The target was the cell division protein SepF from Frankiaceae, and the binder was an antibody Fv. The site posed a mixed chemical problem: a greasy strand lay among many acidic side chains, so a binder had to cover hydrophobic surface and answer negative charge within one small footprint. SepF is known as a partner of FtsZ in bacterial division. All structures, and every verdict on whether an edit strengthened, weakened or left binding unchanged, were computed, not measured.

The target sequence was: MSDDASPDEEALVFEVADYGDAHHAITAYRENGVVIVDYRAADEATQRRVADICTGASLARGFSPFRLATGVYFLTTGRFPTRTERQKFRD

The starting heavy and light chains were: VH: QVQLKESGPGLVAPSQSLSITCTVSGFSLTSYAVNWVRQPPEKGLEWLGMIWDDGNTAYNSALKSRLSITKDNSKSQVFLKMNSLQTDDTARYYCAMSYSNTYFGYWGQGTLVTVSA VL: NIMMTQSPSSLAVSAGEKVTMSCKSSQSLSKSKLRSNYLAWYQQKPGQSPKLLIYWAKFQRSGVPDRFTGSGSGTDFTLTINSVQTEDLAVYYCHQFLRGHTFGGGTKLEIK

Co-folded model of the target and the binder:
């Protein structure tokens, strides 16, 4: 069994520059059970706040966030990231 | 703060080539894609092509024979080259940032290119 | 090749009125499992570059006023401005990014 999903099963990616985008990523997490939050383009203070928000949202649902890379979280309610999802953020 | 800025020649004669540089800051070209979009005066937006974080490219099929997109990651620069210009290539040329092939979250101010004898 | 059709091509309204504009795609922009729609809306004010308003069909970009909402799914999408302000004078574009990238022809909004 391949761990690759088809392109139409990939989690939505939210490029987050500030709190408003983070809020929408969490909404998508509630709706879909999975989201990728990419905050690598945000400034350092915002990055710390987004990491905290993602951690809190994941913990509230009984999970820990999966860090795909520095500045990139995979939030889930059960499934692991696909190989494609993991590889896009390595290094 | 993500920023993109286009720099181009302004005026170009017909049949010549266009070269435009997009200089970026606030993000890495090894993490994000850059797209080129043009807008003729008083008209809509036309996607030209893109270069992914890994250097792969894609082009608008109607224009692909005339287009080349390259980049220099260390200089934070993306380059658009378009050959065989005609007057209907007169447009404002924009570069825009995306994660892979998704929506365009940040745009440059654009640079006007006029193709005129 | 996914074609995008916007309507109306232009309209004029008084400040405070509600505006609805349509964007239709020649193919569905949704993927069934996540029900995601690969559509964005941009605002372009006179003399400015486009600015992202709405992404994934329904989410407001940070800094976009609450009066802008996106809705719809599949092939039919709507941008709504609940109470138009004078600074909303612009051309509005939809954009599909499911297969390649295609913009609609735009809807020009004028304030009477």
């Amino acid at each position: 069994m391949s761990d690759d999903a088809s392109p139409d099963e990939e989690a939505l990616v939210f490029e987050v520059a500030d709190y408003g985008d983070a809020h929408h990523a969490i909404t998508a997490y509630r709706e879909n059970g999975v989201v990728i939050v990419d905050y690598r383009a945000a400034d350092e203070a915002t990055q710390r706040r987004v990491a905290d928000i993602c951690t809190g949202a994941s913990l509230a649902r009984g999970f820990s966030p999966f860090r795909l890379a520095t500045g990139v979280y995979f939030l889930t309610t059960g499934r692991f990231p696909t190989r494609t999802e993991r590889q896009k953020f390595r290094d | 703060q993500v920023q993109l800025k286009e720099s181009g020649p302004g005026l170009v004669a017909p049949s010549q080539s266009l070269s435009i540089t997009c200089t970026v800051s606030g993000f890495s070209l090894t993490s994000y894609a850059v797209n080129w979009v043009r807008q003729p005066p008083e008209k809509g937006l036309e996607w030209l092509g893109m270069i992914w974080d890994d250097g792969n490219t894609a082009y608008n099929s109607a224009l692909k024979s005339r287009l080349s997109i390259t980049k220099d990651n260390s200089k934070s620069q993306v380059f658009l080259k378009m050959n065989s210009l005609q007057t209907d290539d007169t447009a404002r040329y924009y570069c825009a940032m995306s994660y892979s092939n998704t929506y365009f979250g940040y745009w440059g101010q654009g640079t006007l290119v006029t193709v005129s004898a | 090749n996914i074609m995008m059709t916007q309507s109306p091509s232009s309209l004029a309204v008084s400040a405070g009125e509600k505006v609805t504009m349509s964007c239709k795609s020649s193919q569905s922009l949704s993927k069934s499992k996540l029900r995601s729609n690969y559509l964005a809306w941009y605002q372009q004010k006179p003399g400015q570059s486009p600015k992202l308003l709405i992404y994934w069909a329904k989410f407001q970009r940070s800094g976009v006023p609450d009066r802008f909402t996106g809705s719809g799914s599949g092939t039919d999408f709507t941008l709504t401005i609940n109470s138009v302000q004078t600074e909303d004078l612009a051309v509005y574009y939809c954009h599909q990014f499911l297969r390649g990238h295609t913009f609609g022809g735009g809807t020009k909004l004028e304030i009477k």

Residues were numbered sequentially along each chain, not by an antibody scheme. Each candidate was built on the template, the best design so far, and replaced it only when predicted to bind better. In many candidates the model settled on no reliable placement of the binder, so only the contacts at stake in the template could be described.

Flag on heavy Y99F with light R61Q: possible loss of predicted affinity. In the template, heavy Tyr99 in CDR-H3 lay against target Val13, Glu15 and Phe89, and its backbone hydrogen-bonded to Glu15. Light Arg61 in CDR-L2 formed a salt bridge with target Asp21 and a side-chain hydrogen bond to the backbone of Glu15. Glutamine is uncharged and could not keep the salt bridge, which may have contributed. The new pose was unreliable.

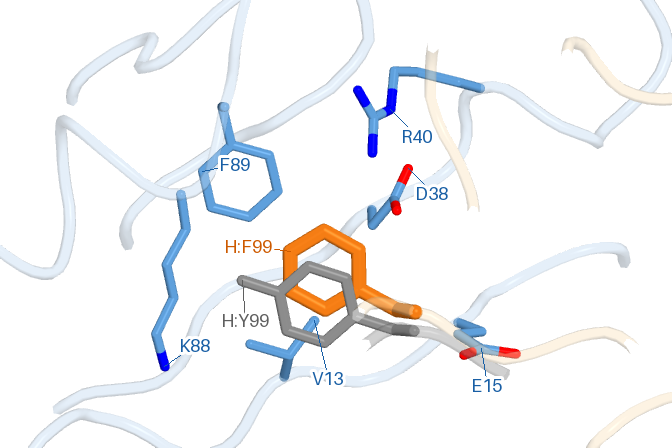
Heavy Y99F, with the old side chain in gray, the new one in orange and target Val13, Glu15, Asp38, Arg40, Lys88 and Phe89 in blue. Throughout, dashed lines are the polar contacts of just the one model drawn; a bond that most other predictions lack is treated as absent in the text.

Two changes were made to the binder, heavy Y106W and light Y55M, and the predicted outcome was a decline. Heavy Tyr106 in CDR-H3 only grazed target Ala17. Light Tyr55, a framework residue beside CDR-L2, covered target Phe14 and hydrogen-bonded to Asp21. Methionine could not make that hydrogen bond, but with no trustworthy new pose the contacts did not show which edit mattered.

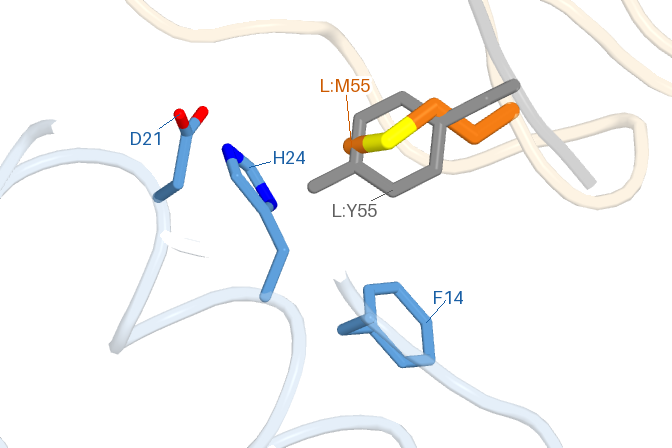
Light Y55M beside target Phe14, Asp21 and His24.

Light Y55S and light K58N together appeared to impair predicted binding. Serine offered little surface to target Phe14 in place of Tyr55. Light Lys58 in CDR-L2 had paired with target Glu31, and neutral asparagine could not keep that salt bridge. Either loss might have contributed; the modelled pose was too uncertain to separate them.

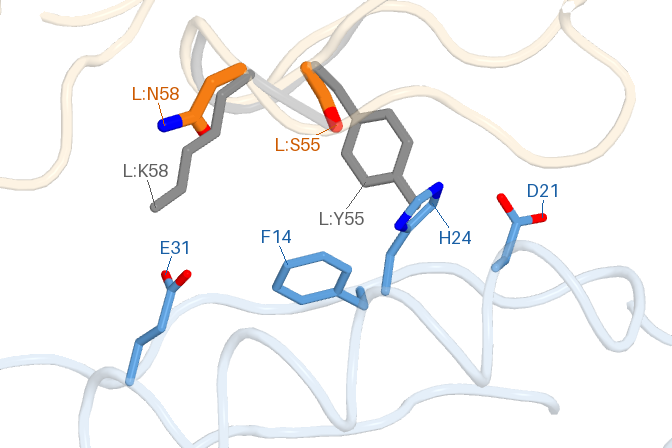
Light Y55S and K58N laid onto the earlier design's pose, near target Phe14, Asp21, His24 and Glu31.

Flag on heavy S98H with light F59Q: possible loss of predicted affinity. Heavy Ser98 in CDR-H3 had made only marginal contact with target Glu15. Light Phe59 in CDR-L2 had much more at stake, lying against target Phe14, His24, Thr27 and Ala28. Glutamine is polar and probably suited that largely greasy patch less well, though the placement was again unreliable.

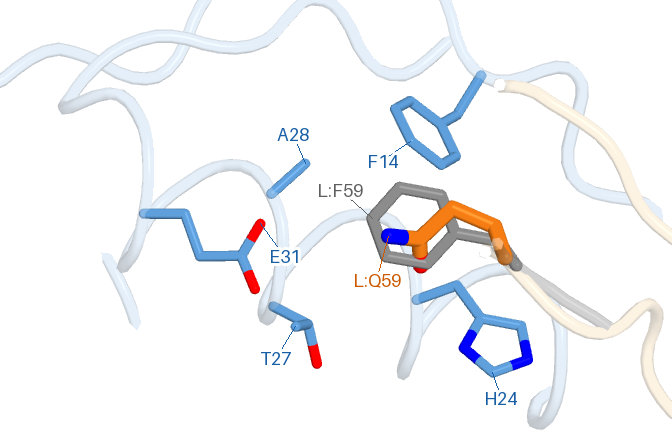
Light F59Q laid onto the earlier design's pose, near target Phe14, His24, Thr27, Ala28 and Glu31.

Two changes were made to the binder, heavy G26L and heavy Y106Q, and the predicted outcome was essentially no change. Heavy Gly26 in CDR-H1 had skimmed target Ala41, and heavy Tyr106 had skimmed Ala17; neither replacement held a steady contact. Light Lys31 gained a hydrogen bond to the backbone of target Asp8. Both edited residues sat at the margin, which probably explains the tolerance. The template stayed as it was.

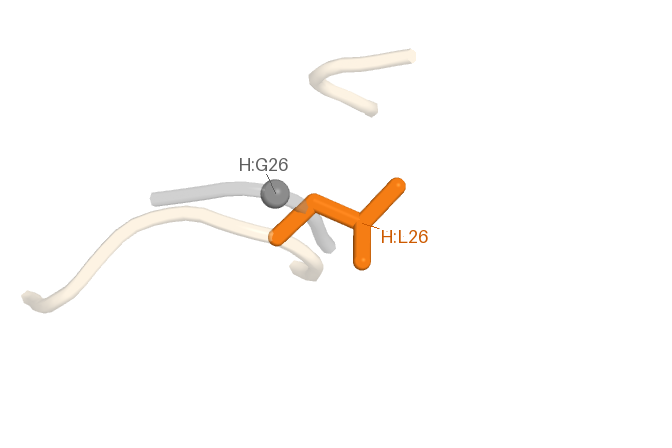
Heavy G26L, with no target residue close enough to be drawn.

Light Y55F and light S62D together appeared to impair predicted binding. Phenylalanine kept the ring of Tyr55 but not the hydroxyl. Light Ser62 in CDR-L2 had hydrogen-bonded through its side chain to target Asp18, touched Gly20, and hydrogen-bonded through its backbone to Asp21. An aspartate there would have met two like charges, a plausible source of repulsion, but no reliable pose confirmed it.

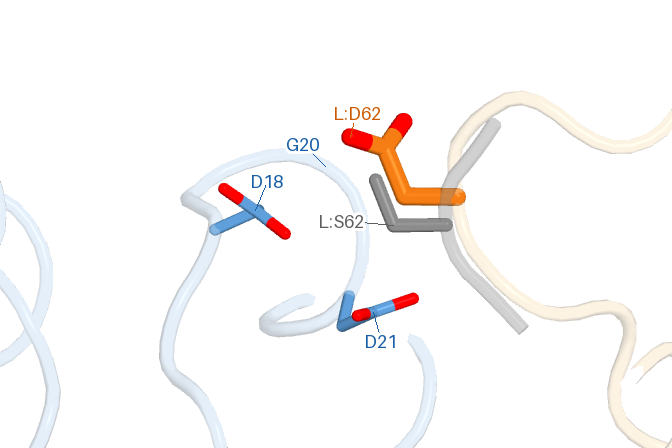
Light S62D beside target Asp18, Gly20 and Asp21.

Flag on heavy D53E with light S36V: possible loss of predicted affinity. Heavy Asp53 in CDR-H2 made slight contact with target Lys88, and glutamate preserved its charge. Light Ser36 in CDR-L1 rested on target Leu12, where valine might have been expected to fit. The contacts did not explain the result.

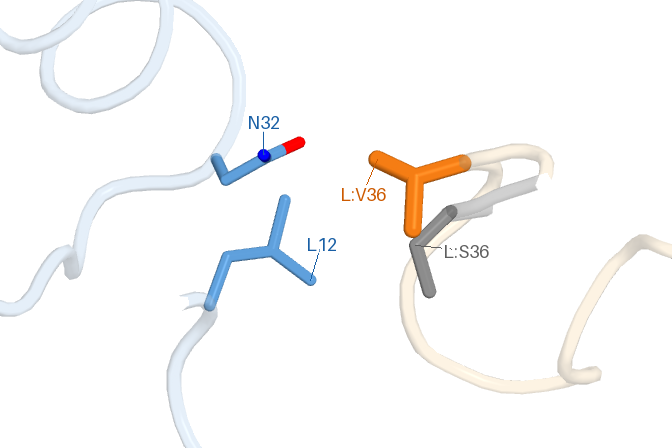
Light S36V beside target Leu12 and Asn32.

Two changes were made to the binder, heavy Y103G and light K33L, and the predicted outcome was a decline. The side chain of heavy Tyr103 in CDR-H3 had hydrogen-bonded to the backbone of target Glu15, and glycine has no side chain to do so. Light Lys33 in CDR-L1 had lain along target Glu9, where leucine offered no matching charge. Both losses were plausible contributors.

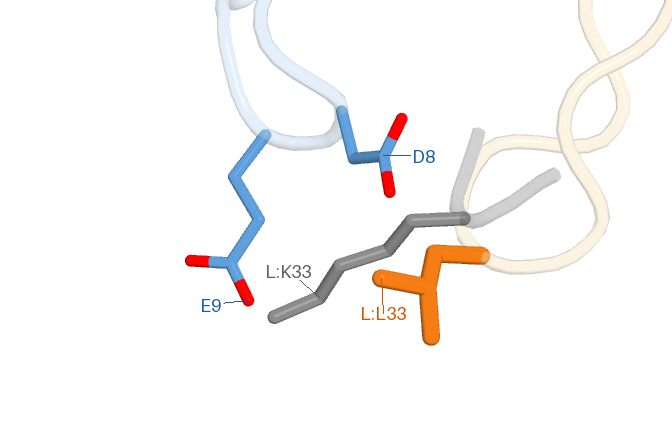
Light K33L beside target Asp8 and Glu9.

Heavy S31N and heavy G105A together appeared to improve predicted binding, and this candidate became the template. Heavy Ser31 in CDR-H1 had made one hydrogen bond to target Arg40; Asn31 hydrogen-bonded to it through both side chain and backbone and also lay against it. The larger polar side chain probably engaged Arg40 more fully. Heavy Ala105 in CDR-H3 only brushed target Glu15. Elsewhere, the backbone of light Leu34 gained a hydrogen bond to target Asn32, and light Arg61 now also lay against Asp21.

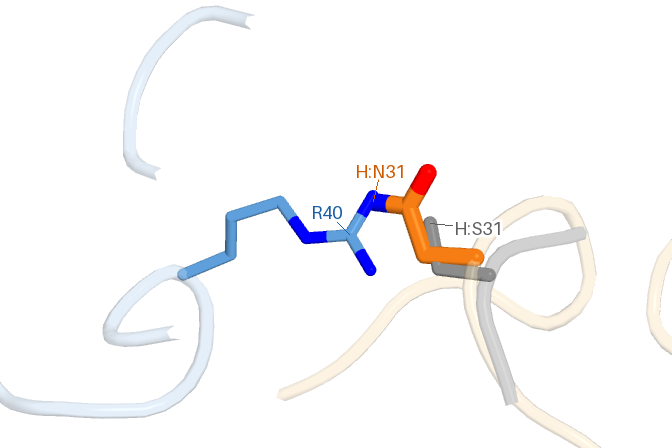
Heavy S31N beside target Arg40.

Flag on heavy G26V with light S62W: possible large loss of predicted affinity. Heavy Gly26 still sat at the margin near target Ala41. Light Ser62 now held target Asp21 through its backbone alone. Tryptophan's bulk may have been hard to accommodate in place of the small serine, but the uncertain pose did not isolate either edit.

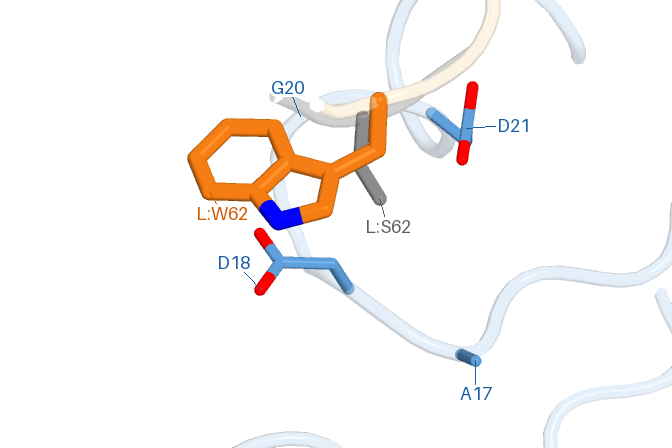
Light S62W near target Ala17, Asp18, Gly20 and Asp21.

Two changes were made to the binder, heavy Y32W and light K31D, and the predicted outcome was a steep decline. Heavy Tyr32 in CDR-H1 had covered target Glu15, Asp38 and Ala41 and hydrogen-bonded to Asp38. Light Lys31 in CDR-L1 had lain against target Asp8; aspartate there placed like charge beside like, which probably hurt. How much the tryptophan contributed could not be told.

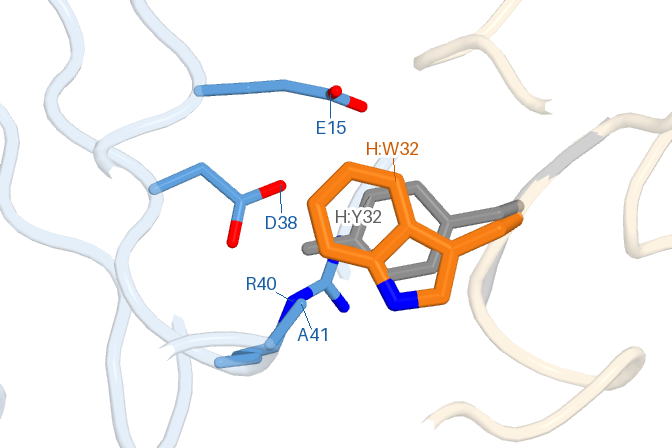
Heavy Y32W laid onto the earlier design's pose, near target Glu15, Asp38, Arg40 and Ala41.

Heavy Y99R and light R61Y together appeared to impair predicted binding severely. At heavy 99, a charged arginine replaced an aromatic ring facing target Val13 and Phe89. At light 61, tyrosine gave up the positive charge that had paired with target Asp21. Both exchanges ran against the local chemistry, though their separate effects remained unknown.

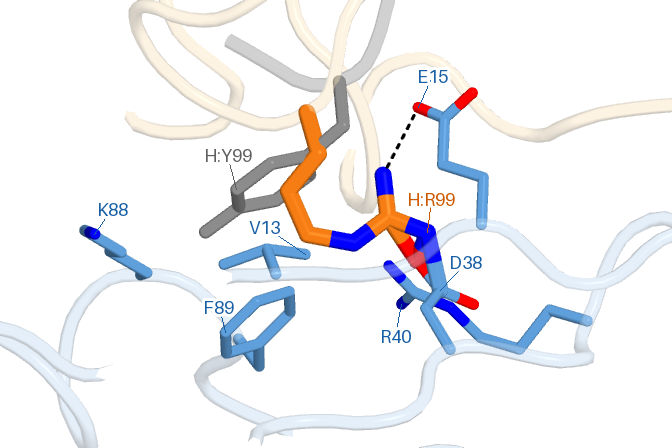
Heavy Y99R near target Val13, Glu15, Asp38, Arg40, Lys88 and Phe89.

Flag on heavy D54N with light S36N: possible gain in predicted affinity; this candidate became the template. Heavy residue 54 in CDR-H2 had no steady target contact before or after, and light Asn36 rested on target Leu12 as Ser36 had. The backbone of light Arg35 gained a hydrogen bond to target Asn32, while light Leu34 lost its own and light Lys33 lost a salt bridge with Glu9. The contacts did not account for the gain, although removing a negative charge from the binder might have suited so acidic a target.

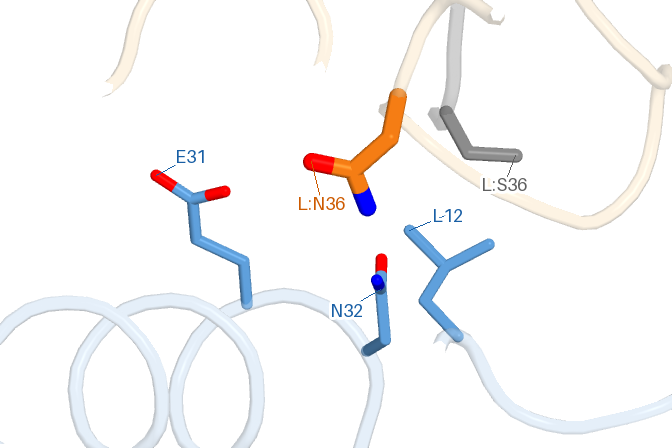
Light S36N beside target Leu12, Glu31 and Asn32.

Two changes were made to the binder, light F59D and light R61L, and the predicted outcome was a steep decline. Phe59 had lain against target Phe14, His24 and Thr27, and Arg61 had bridged both Glu15 and Asp21. The pair put a negative charge on the greasy patch and removed a positive one from the acidic patch, probably a poor match on both counts.

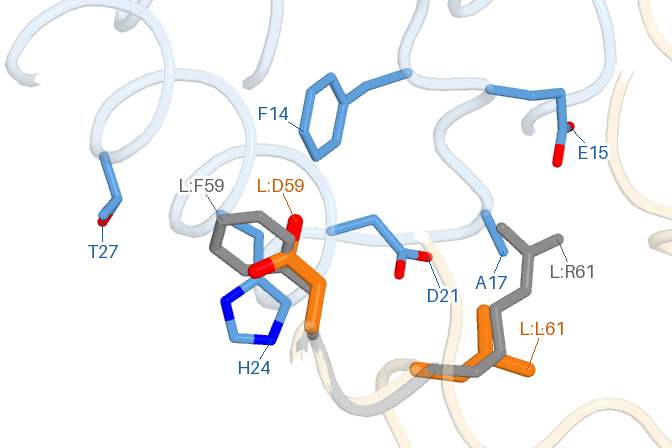
Light F59D and R61L laid onto the earlier design's pose, near target Phe14, Glu15, Ala17, Asp21, His24 and Thr27.

Heavy W52M and light S62R together appeared to impair predicted binding. Heavy residue 52 in CDR-H2 made no steady contact in either form. Light Arg62 did gain a salt bridge with target Asp21 and lay against Ala17 and Asp18. Yet light Arg61 lost its own salt bridge with Asp21, light Tyr55 lost its hydrogen bond there, and heavy Met97 left Glu15. The new arginine seemingly displaced existing partners instead of adding to them.

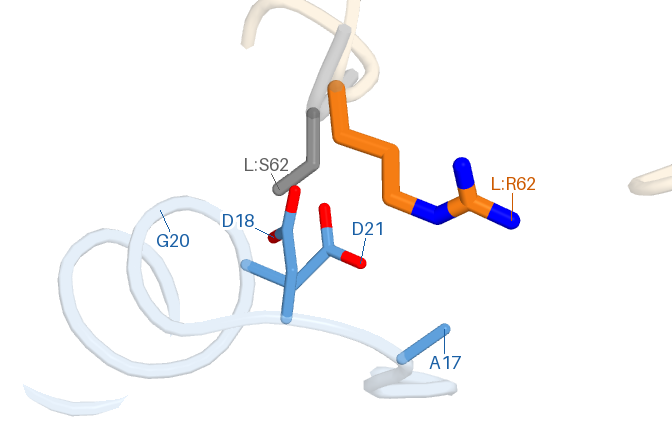
Light S62R near target Ala17, Asp18, Gly20 and Asp21.

Flag on heavy Y32H with light L34I: possible loss of predicted affinity. Heavy His32 hydrogen-bonded to target Glu15 and Asp38 but no longer covered them or Ala41, perhaps because its ring is smaller. Light Ile34 merely grazed Glu10, where Leu34 had lain against Glu9 and Asn32. Light Arg61 also lost its salt bridge with Glu15. Extra packing by heavy Tyr99 and Tyr103 on Glu15 evidently did not compensate.

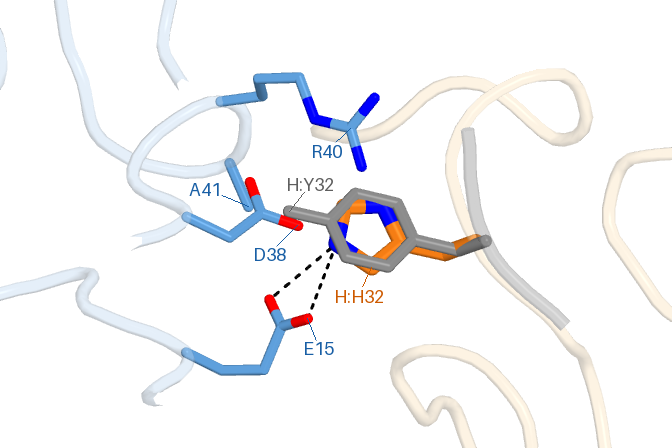
Heavy Y32H near target Glu15, Asp38, Arg40 and Ala41.

Two changes were made to the binder, light Y55I and light R99N, and the predicted outcome was an improvement; this candidate became the template. Light Ile55 still covered target Phe14 but gave up the hydrogen bond to Asp21. Light residue 99 in CDR-L3 had no steady contact in either form. Heavy Tyr106 now lay against Ala17, light Phe59 against Ala28 and light Ser62 against Gly20. This extra packing may have outweighed the lost hydrogen bond, but the edits were not separated.

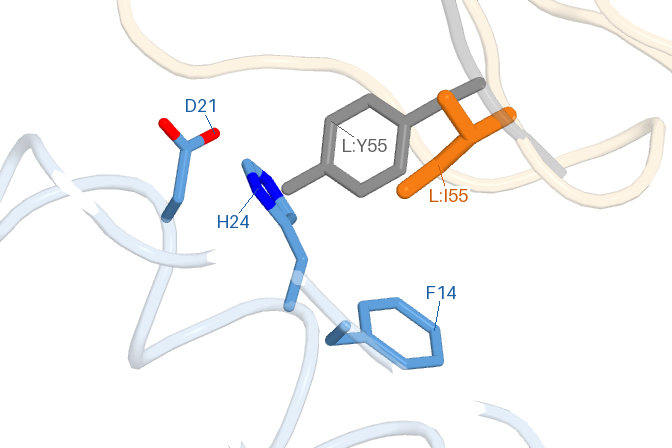
Light Y55I beside target Phe14, Asp21 and His24.

Heavy W52R and light L34N together appeared to impair predicted binding. Heavy residue 52 again touched nothing steadily. Light Leu34 had only skimmed target Asp8 and Asn32, and Asn34 lost even that. Light Ser62 gained contact with Asp18, while heavy Tyr106 lost Ala17. These small shifts did not clearly explain the decline.

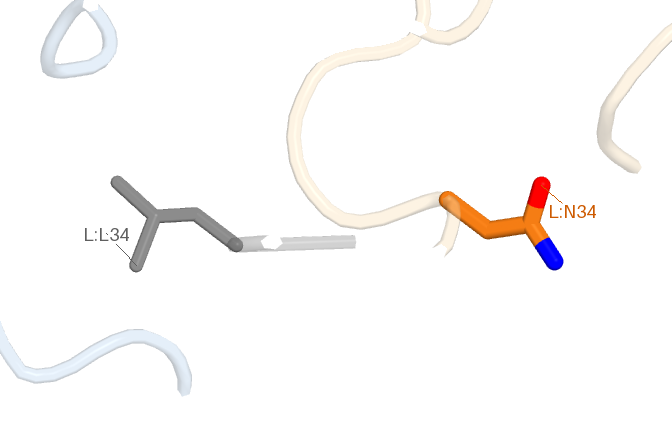
Light L34N, with the old binder laid onto the new pose and no target residue close enough to be drawn.

The best design was therefore the template carrying heavy S31N, G105A and D54N with light S36N, Y55I and R99N. It was predicted to bind far better than the starting antibody, in a confidently modelled pose.

The final heavy and light chains were: VH: QVQLKESGPGLVAPSQSLSITCTVSGFSLTNYAVNWVRQPPEKGLEWLGMIWDNGNTAYNSALKSRLSITKDNSKSQVFLKMNSLQTDDTARYYCAMSYSNTYFAYWGQGTLVTVSA VL: NIMMTQSPSSLAVSAGEKVTMSCKSSQSLSKSKLRNNYLAWYQQKPGQSPKLLIIWAKFQRSGVPDRFTGSGSGTDFTLTINSVQTEDLAVYYCHQFLNGHTFGGGTKLEIK

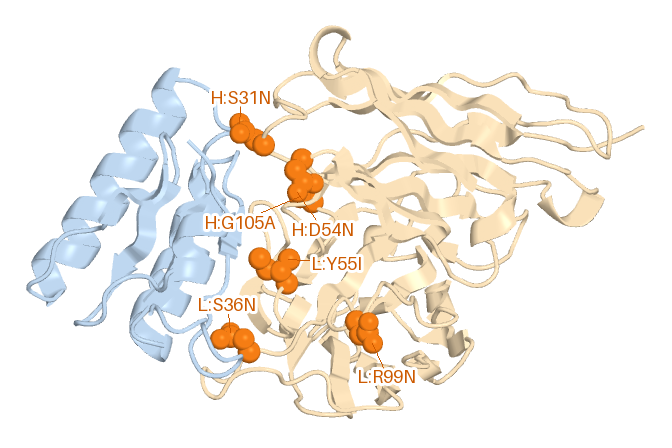
The whole final complex, with the target in pale blue, the binder in pale orange and the side chains that differ from the start as orange spheres.

Taken together, the predictions favored a binder that matched greasy surface with greasy side chains and acidic surface with basic ones. Light Phe59 and Trp56 covered target Phe14, and polar or acidic replacements of Phe59 coincided with losses. Light Arg61 answered Glu15 and Asp21; glutamine, tyrosine and leucine all fared worse there, though always alongside another edit. Lysines at light 31 and 58 faced Glu10 and Glu31 and were best kept basic. On the heavy chain, tyrosines at 32, 99 and 103 carried much of the contact around Glu15, and no replacement tried at these positions was favored. Asparagine at heavy 31 suited Arg40. Light 62 favored a small serine over aspartate, tryptophan or arginine, so even a well-chosen charge could fail where neighbors already held the partner. Light 55 was less predictable: isoleucine appeared in a favored pair, whereas methionine, serine and phenylalanine did not. The clearest things to avoid were new negative charges facing the acidic residues and polar groups set against Phe14. Because every candidate paired two edits, these lessons remain inferences about positions, not proof of any single substitution.